Researcher: The target is 24-methylenesterol C-methyltransferase 2.

Target sequence: MKQSDYYAASREAAVYPHLRQAVDLVAANAGNIAVDVGCGAGRNTRFLLQRGFVVHAYDNNPEALEHTRALGNQPQLFTACSSFESFDYPQAALITASSSLFFCQAQHFDEAWRRIVQALRTGGIFCGHFMGPMDSWVQLERRDLSVHDRAQTEQLFDGFELLDLYEYNQPGKTLLGRSKHWHTYSVLARKTAQGLPASTGSLRR

Starting nanobody: QLQLVESGGGLVQAGGSMRLSCAASRNIKYFVMGWHRQAPGKQRELVAKISDGSTYYADSVKGRFTISRDNTKNTVYLQMNSLKVEDTAVYYCAAFESDDEFPYWGQGTQVTVSS

Backbone model:
């Protein structure tokens, strides 16, 4: 399958349940700005635009980004070629990272995550995937991935109300049809004021 | 983990009807749910799928099969009417986070259509 076929297939695929649920949960007073983290060819961007969001979409692959740019124009769609840790995140009501954020190199993950958390408004929704240690790419010792087990994944959401977290840990396919063992956590969460109840004294940044 | 358990299969005569059920261990409202089947010696094929108010059916079953779901019971159904011998297969309930990405499979239930 040609790389252009991959981008067409990615754009045509249904969005993940965490994003379908997230758009139902965004409060009207949180605004309509959404960030599509690692947008690829624009599967999530297209969905969000259709739901009336102003979308800021970025990817580090310029070929993929051309497909996303074709989905709309300012002021409804802003695109950028950027890395996870260097993107200038707007304040957002919704940030989504489907099948993307675990491609952040491990040494940059904490900075990328800090920026994402800071950009999300209080009461805003995050949804996305994190890669677990049993994924076949991790078992093949790929060093370009950010890996989190269940406890580590939950810890990233100190300061959030976890609305859903579920594990996929079984054989599956990539969008190009190649078989692999997937291990991911799908997370849906709402950012709270300072994260934890005010009287706990536990603050996480 | 999402677990899926099928029931309702068995033996039925051609022209008959049968309803399959698939119980999920958690909320399935936002998943793409589907039924696949595998006849002896053949590849597993998509039969029907359902998402946000949309349904899809394979041409071989269109007009005869109906997929539906009850989100309050976390259950998906396949109503199969006007059954033919070529509908004989193991039927699998499936949940998808995206088309063919991260599929969850049940163990399957046998449907046998006798002439």
């Amino acid at each position: 399958m040609k790389q252009s076929d991959y981008y067409a297939a990615s754009r045509e695929a249904a969005v993940y349940p965490h994003l379908r649920q997230a758009v139902d949960l965004v409060a009207a007073n949180a605004g309509n700005i959404a960030v599509d983290v690692g947008c690829g060819a624009g599967r999530n961007t297209r969905f969000l635009l259709q739901r009336g969001f102003v979308v800021h979409a970025y990817d580090n692959n310029p070929e993929a980004l051309e497909h996303t740019r074709a989905l709309g124009n300012q002021p409804q769609l802003f695109t950028a070629c950027s890395s996870f840790e260097s993107f200038d995140y707007p304040q957002a009501a919704l940030i989504t990272a489907s099948s993307s954020l675990f491609f952040c190199q491990a040494q940059h993950f904490d900075e990328a995550w800090r920026r994402i958390v800071q950009a999300l408004r209080t009461g805003g929704i995050f949804c996305g995937h994190f890669m677990g240690p049993m994924d076949s790419w991790v078992q093949l010792e790929r060093r370009d991935l950010s890996v989190h087990d269940r406890a580590q994944t939950e810890q990233l959401f100190d300061g959030f109300e976890l609305l859903d977290l579920y594990e996929y840990n079984q054989p599956g396919k990539t969008l190009l049809g190649r078989s692999k063992h997937w291990h991911t956590y799908s997370v849906l969460a709402r950012k709270t004021a300072q994260g934890l109840p005010a009287s706990t004294g536990s603050l996480r940044r | 983990q999402l677990q899926l358990v099928e029931s309702g299969g068995g033996l039925v005569q051609a022209g008959g009807s049968m309803r399959l059920s698939c119980a999920a261990s958690r909320n399935i409202k936002y998943f793409v749910m589907g039924w696949h089947r595998q006849a002896p010696g053949k590849q597993r094929e998509l039969v029907a799928k359902i998402s946000d108010g949309s349904t899809y059916y394979a041409d071989s079953v269109k007009g005869r099969f109906t997929i539906s779901r009850d989100n309050t019971k976390n259950t998906v159904y396949l109503q199969m009417n006007s059954l033919k011998v070529e509908d004989t297969a193991v039927y699998y309930c499936a949940a998808f986070e995206s088309d063919d990405e991260f599929p969850y499979w049940g163990q399957g239930t046998q449907v046998t259509v006798s002439s």

Modeller: All structures and binding outcomes here are computed predictions, not measurements.

Researcher: Numbering sequentially along each chain, the first substitution is Y30D in the binder's CDR1. The tyrosine rests against target P17, R20, Q21 and D24, with a hydrogen bond to D24 and a backbone one to R20. How does it fare?

Modeller: It ranks far lower than the start, which remains the current lead. No reliable pose emerges. Aspartate probably gives up the ring's packing while bringing negative charge near target D24.

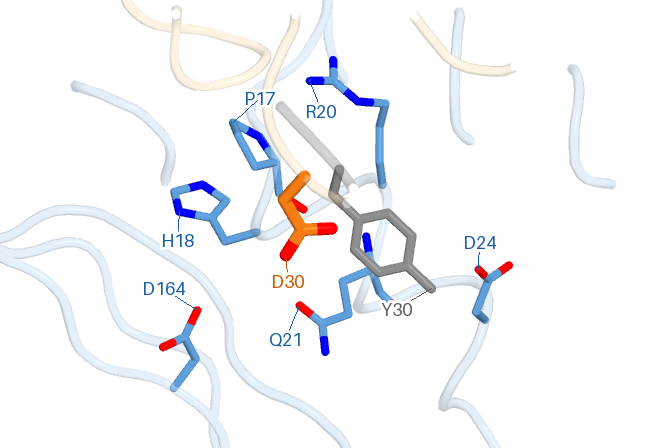
Y30D overlaid on the earlier pose, with the old side chain gray, the new one orange and target residues, including P17, R20 and D24, blue. Throughout, dashed lines are the polar contacts of just the one model drawn; only those that persist from model to model count as bonds in the text.

Researcher: What about E97L in CDR3? The glutamate touches target Y16, P17 and Y166 and hydrogen-bonds to H129 and Y166.

Modeller: This candidate ranks lower than the start, and its placement is uncertain. Leucine can pack but cannot supply those hydrogen bonds, which may explain the drop.

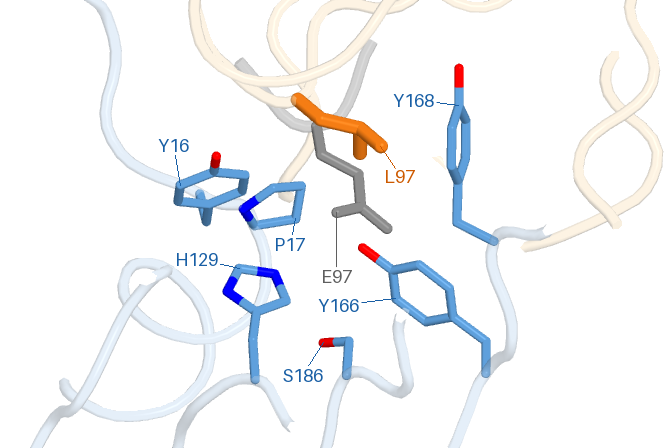
E97L beside target Y16, P17, H129 and Y166.

Researcher: Binder S98 lies against target Y16 and hydrogen-bonds to R43 and the backbone of A14. What does S98E do?

Modeller: The ranking falls far lower, with no dependable pose. Pairing with target R43 might seem attractive, but glutamate is probably too long for the serine's niche.

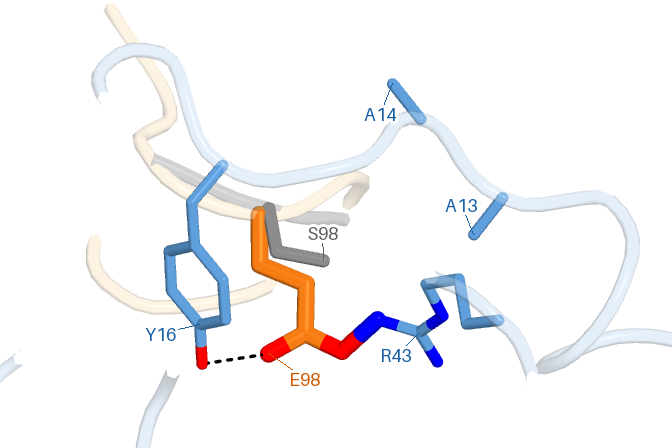
S98E with target A13, A14, Y16 and R43.

Researcher: And F31L, replacing a CDR1 ring that sits against target P17 and Y166?

Modeller: That ranks lower than the start. The new contacts are unresolved, though leucine plausibly covers those target rings less well than a flat aromatic does.

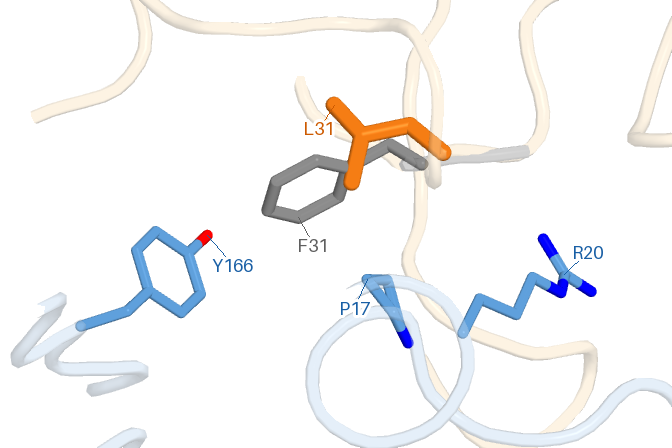
F31L near target P17, R20 and Y166.

Researcher: Y30F removes only the hydroxyl from the tyrosine that lies along the target helix and bonds to its D24. What happens?

Modeller: It comes out lower, without a convincing pose. Since the ring is retained, the hydroxyl's bond to target D24 appears to matter.

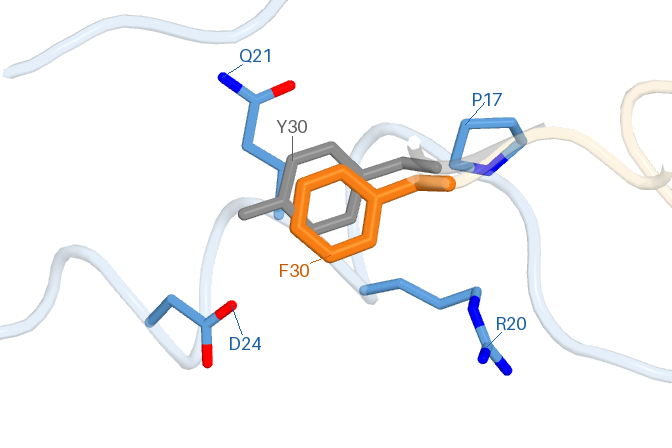
Y30F with target P17, R20, Q21 and D24.

Researcher: How about S98W, at the serine touching target A14, Y16 and R43?

Modeller: Tryptophan ranks lower, so the start is still the current lead. The binder cannot be placed reliably; the bulky indole likely crowds a site suited to a small hydroxyl group.

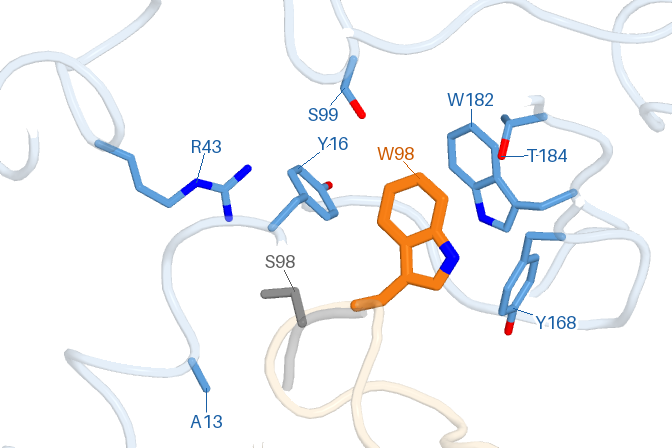
S98W among target Y16, R43, Y168 and W182.

Researcher: In CDR3, F102 nestles against target Y16, Y168 and W182. Where does F102R land?

Modeller: It ranks higher and becomes the current lead. Arginine keeps those aromatic neighbours and adds hydrogen bonds to target Y16 and S99. Its flat, positively charged end probably suits the electron-rich rings while reaching polar groups that phenylalanine cannot bond to.

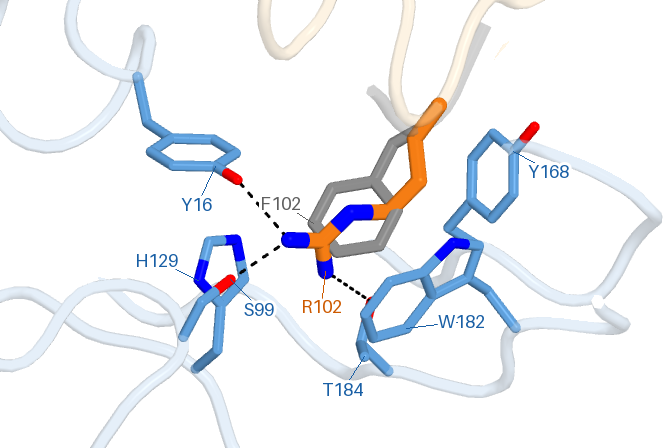
F102R among target Y16, S99, Y168 and W182.

Researcher: What does R102G make of that position, with its aromatic packing and bonds to target Y16 and S99?

Modeller: The candidate ranks far lower than the current lead, and arginine stays. No trustworthy pose is predicted. Glycine presumably leaves the pocket empty and may also loosen CDR3.

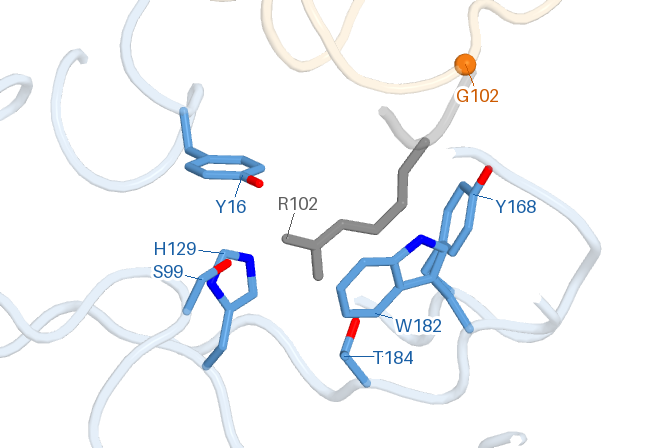
R102G with target Y16, S99, Y168 and W182.

Researcher: Binder Y30 still spans target P17, R20, Q21 and D24. How does Y30V compare?

Modeller: Far lower, with its docking unresolved. Short, branched valine probably cannot cover that stretch of helix, and it has no hydroxyl to offer target D24.

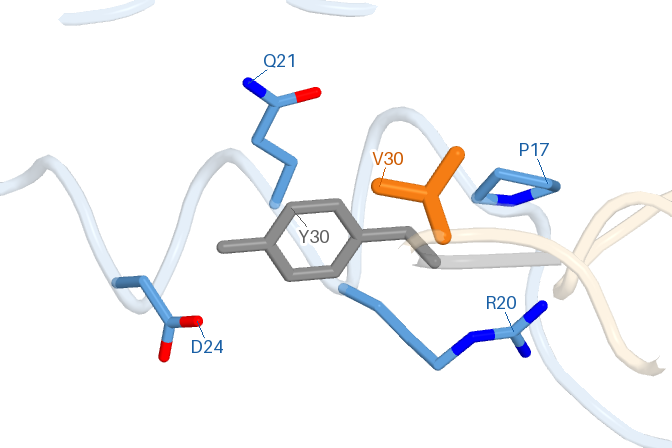
Y30V overlaid on the earlier pose beside target P17, R20, Q21 and D24.

Researcher: In the current lead, E97 contacts target Y16 and P17 and hydrogen-bonds to Y166. What about E97F?

Modeller: Phenylalanine ranks far lower and yields no clear pose. Taken with leucine, this suggests that the site needs a hydrogen-bond acceptor despite its aromatic surroundings.

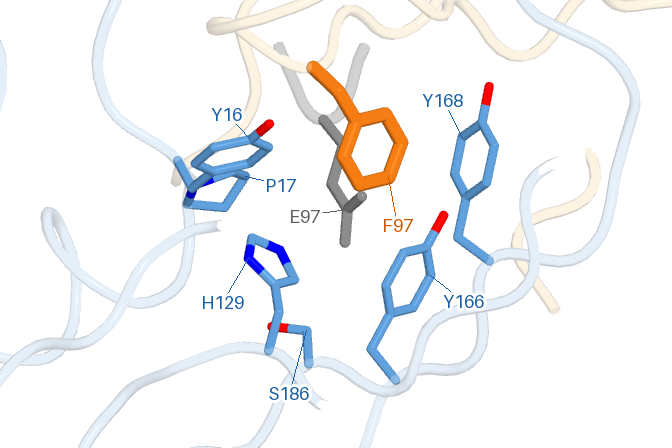
E97F near target Y16, P17, H129 and Y166.

Researcher: S51I changes a CDR2 serine that has no consistent contact with the target. What is the result?

Modeller: This one ranks higher, joining R102 in the current lead. Isoleucine settles against target R20. It likely covers the hydrocarbon part of that arginine, complementing binder D52, which pairs with the charged tip.

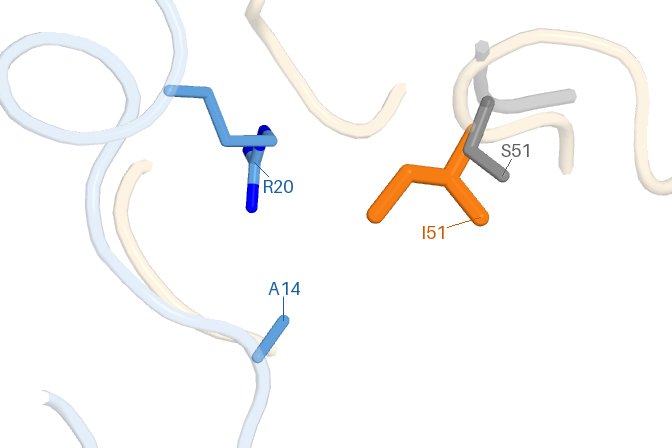
S51I beside target A14 and R20.

Researcher: How does Y30F do in this background, where the tyrosine retains its helix contacts and its bond to target D24?

Modeller: It ranks far lower than the current lead, again with no settled placement. The substitutions at binder positions 51 and 102 apparently do not make the hydroxyl dispensable.

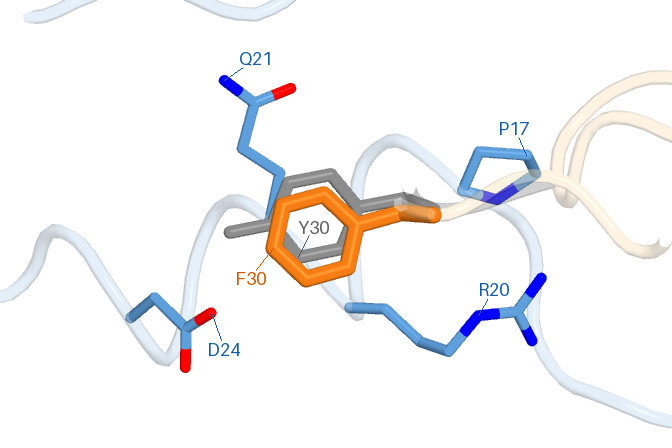
Y30F superimposed on the earlier pose with target P17, R20, Q21 and D24.

Researcher: And Y30Q, putting an amide where the tyrosine meets target P17, R20, Q21 and D24?

Modeller: Glutamine also ranks far lower, and its contacts cannot be assigned. It can donate a hydrogen bond, but probably lacks the reach and broad, rigid face needed here.

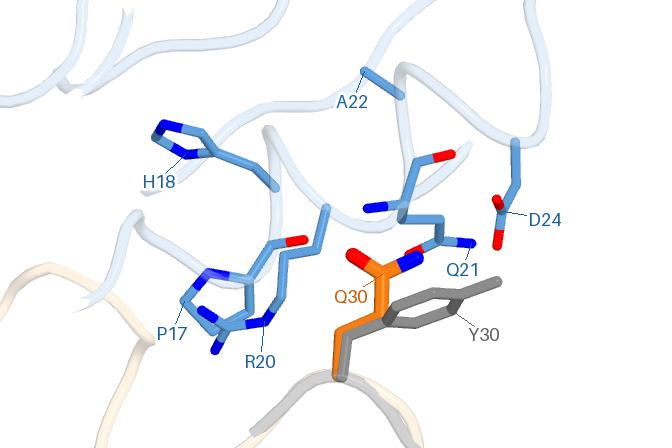
Y30Q overlaid on the earlier pose near target P17, R20, Q21 and D24.

Researcher: Binder R102 now hydrogen-bonds to target Y16, S99 and T184 and lies against Y16, Y168 and W182. What follows from R102F?

Modeller: The reversal ranks lower, so arginine is kept. Phenylalanine preserves the packing but loses the hydrogen bonds, and a backbone bond between binder E101 and target K173 also disappears. That supports polar contacts as the source of arginine's advantage.

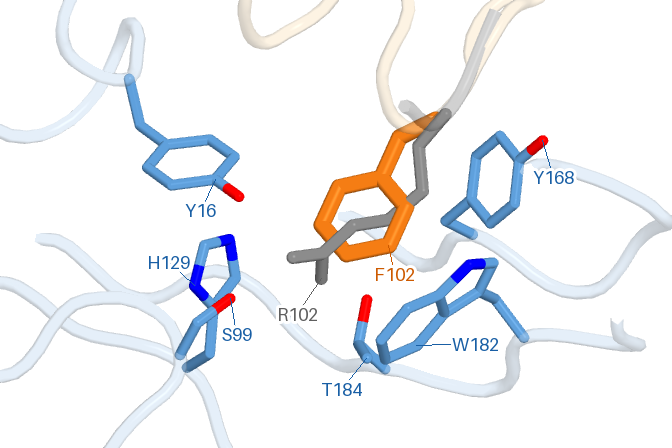
R102F among target Y16, S99, Y168, W182 and T184.

Researcher: Next door, binder P103 hydrogen-bonds through its backbone to target Y168 and Q170. How does P103S rank?

Modeller: Higher, and it is carried forward with I51 and R102. Serine keeps the backbone bond to target Y168 but not the one to Q170, so the contacts do not explain the gain. Releasing proline's constraint on the loop is one possibility.

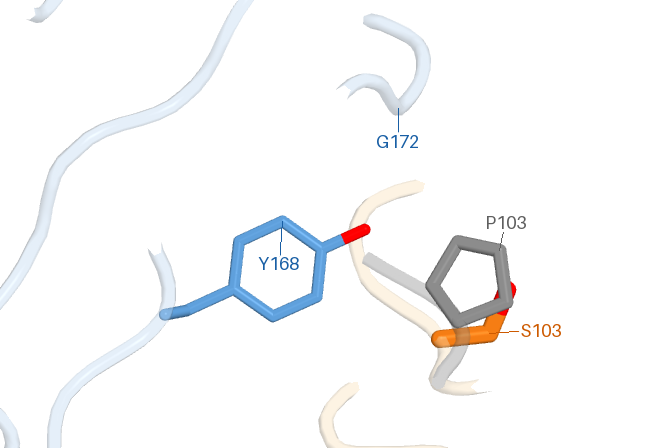
P103S with target Y168 and G172.

Researcher: At this point binder S98 touches target Y16 and bonds to R43. What about S98F?

Modeller: It ranks far lower than the current lead, with no credible pose. As with glutamate and tryptophan, added bulk and the missing hydroxyl are the likely causes.

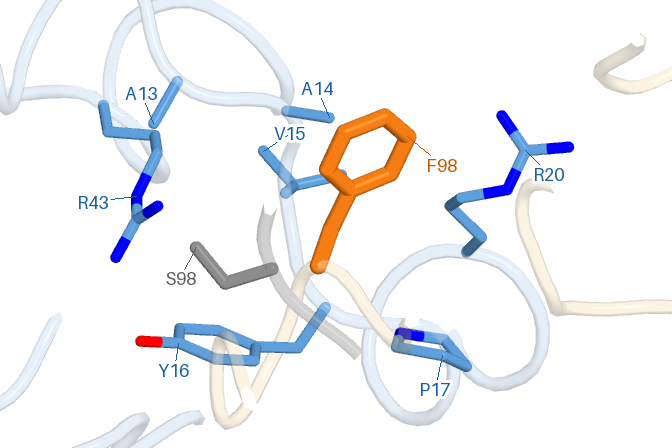
S98F placed on the earlier pose near target A14, Y16 and R43.

Researcher: Y30R puts a positive charge where tyrosine contacts target P17, R20, Q21 and D24. What comes of it?

Modeller: A far lower ranking, and an uncertain binding position. Arginine could in principle pair with target D24, but it sacrifices the ring and may be repelled by target R20.

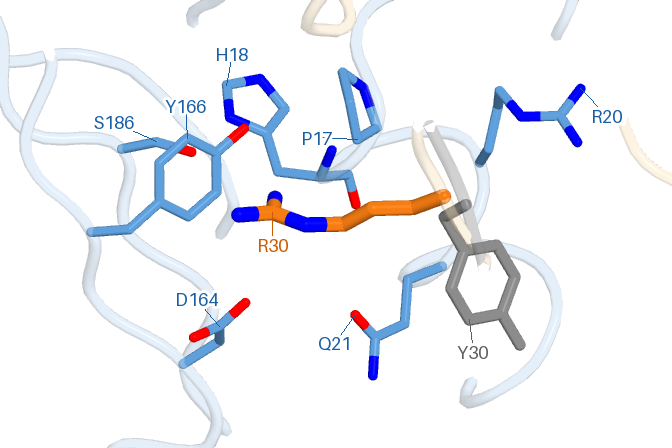
Y30R overlaid on the earlier pose with target P17, R20, Q21 and D164.

Researcher: F31Y adds a hydroxyl to the ring resting on target P17 and Y166. How does that candidate do?

Modeller: It ranks lower and is not kept. Tyrosine still touches target P17 but loses Y166. Hydrogen bonds from binder E97 to target H129 and from binder Y104 to the backbone of target E167 also vanish, suggesting that the hydroxyl shifts the neighbouring interface.

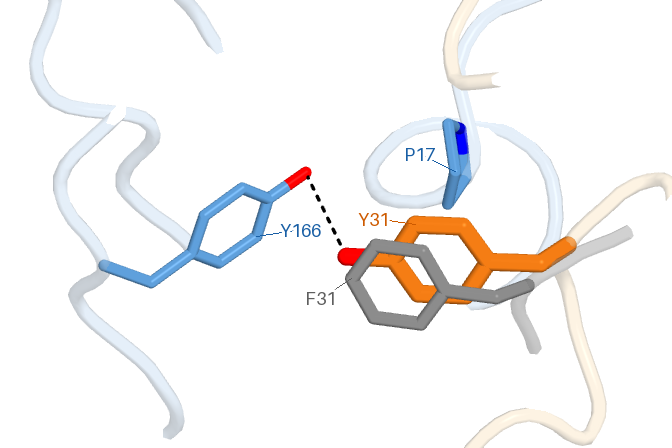
F31Y beside target P17 and Y166.

Researcher: Which candidate ranks highest overall?

Modeller: The one combining S51I, F102R and P103S. It ranks far higher than the start, and its interface is predicted with moderate confidence.

Its sequence: QLQLVESGGGLVQAGGSMRLSCAASRNIKYFVMGWHRQAPGKQRELVAKIIDGSTYYADSVKGRFTISRDNTKNTVYLQMNSLKVEDTAVYYCAAFESDDERSYWGQGTQVTVSS

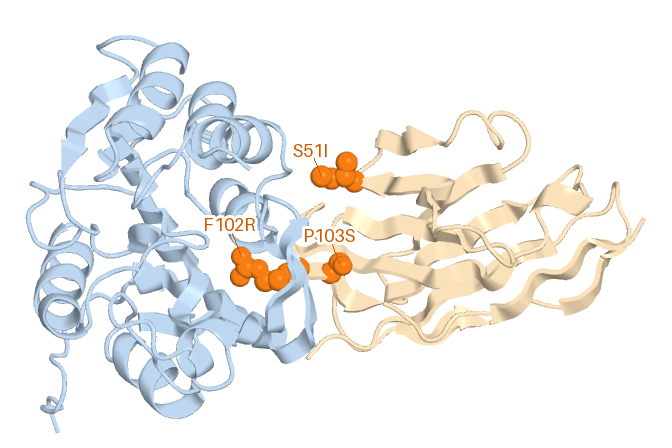
The whole final complex, with the target pale blue, the binder pale orange and side chains differing from the start as orange spheres.

Researcher: What does this target want from a binder?

Modeller: Along the target helix from P17 to D24, the predictions favor tyrosine at binder position 30, apparently for both ring and hydroxyl, and phenylalanine at 31, bridging target P17 and Y166. Hydrophobic I51 and acidic D52 on the binder share target R20.

In CDR3, they favor glutamate at 97 for target H129 and Y166, a small serine at 98 beside target R43, and arginine at 102, which combines aromatic packing with hydrogen bonds. Serine is preferred to proline at 103, for unclear reasons. Binder R26 and E101 form modelled salt bridges with target D164 and R43, and binder Y104 rests on target Y168, though no candidate varies these binder residues or D52.

The predictions argue against replacing the binder's Y30, putting leucine or tyrosine at 31, making 97 hydrophobic, enlarging 98 or stripping the side chain from 102.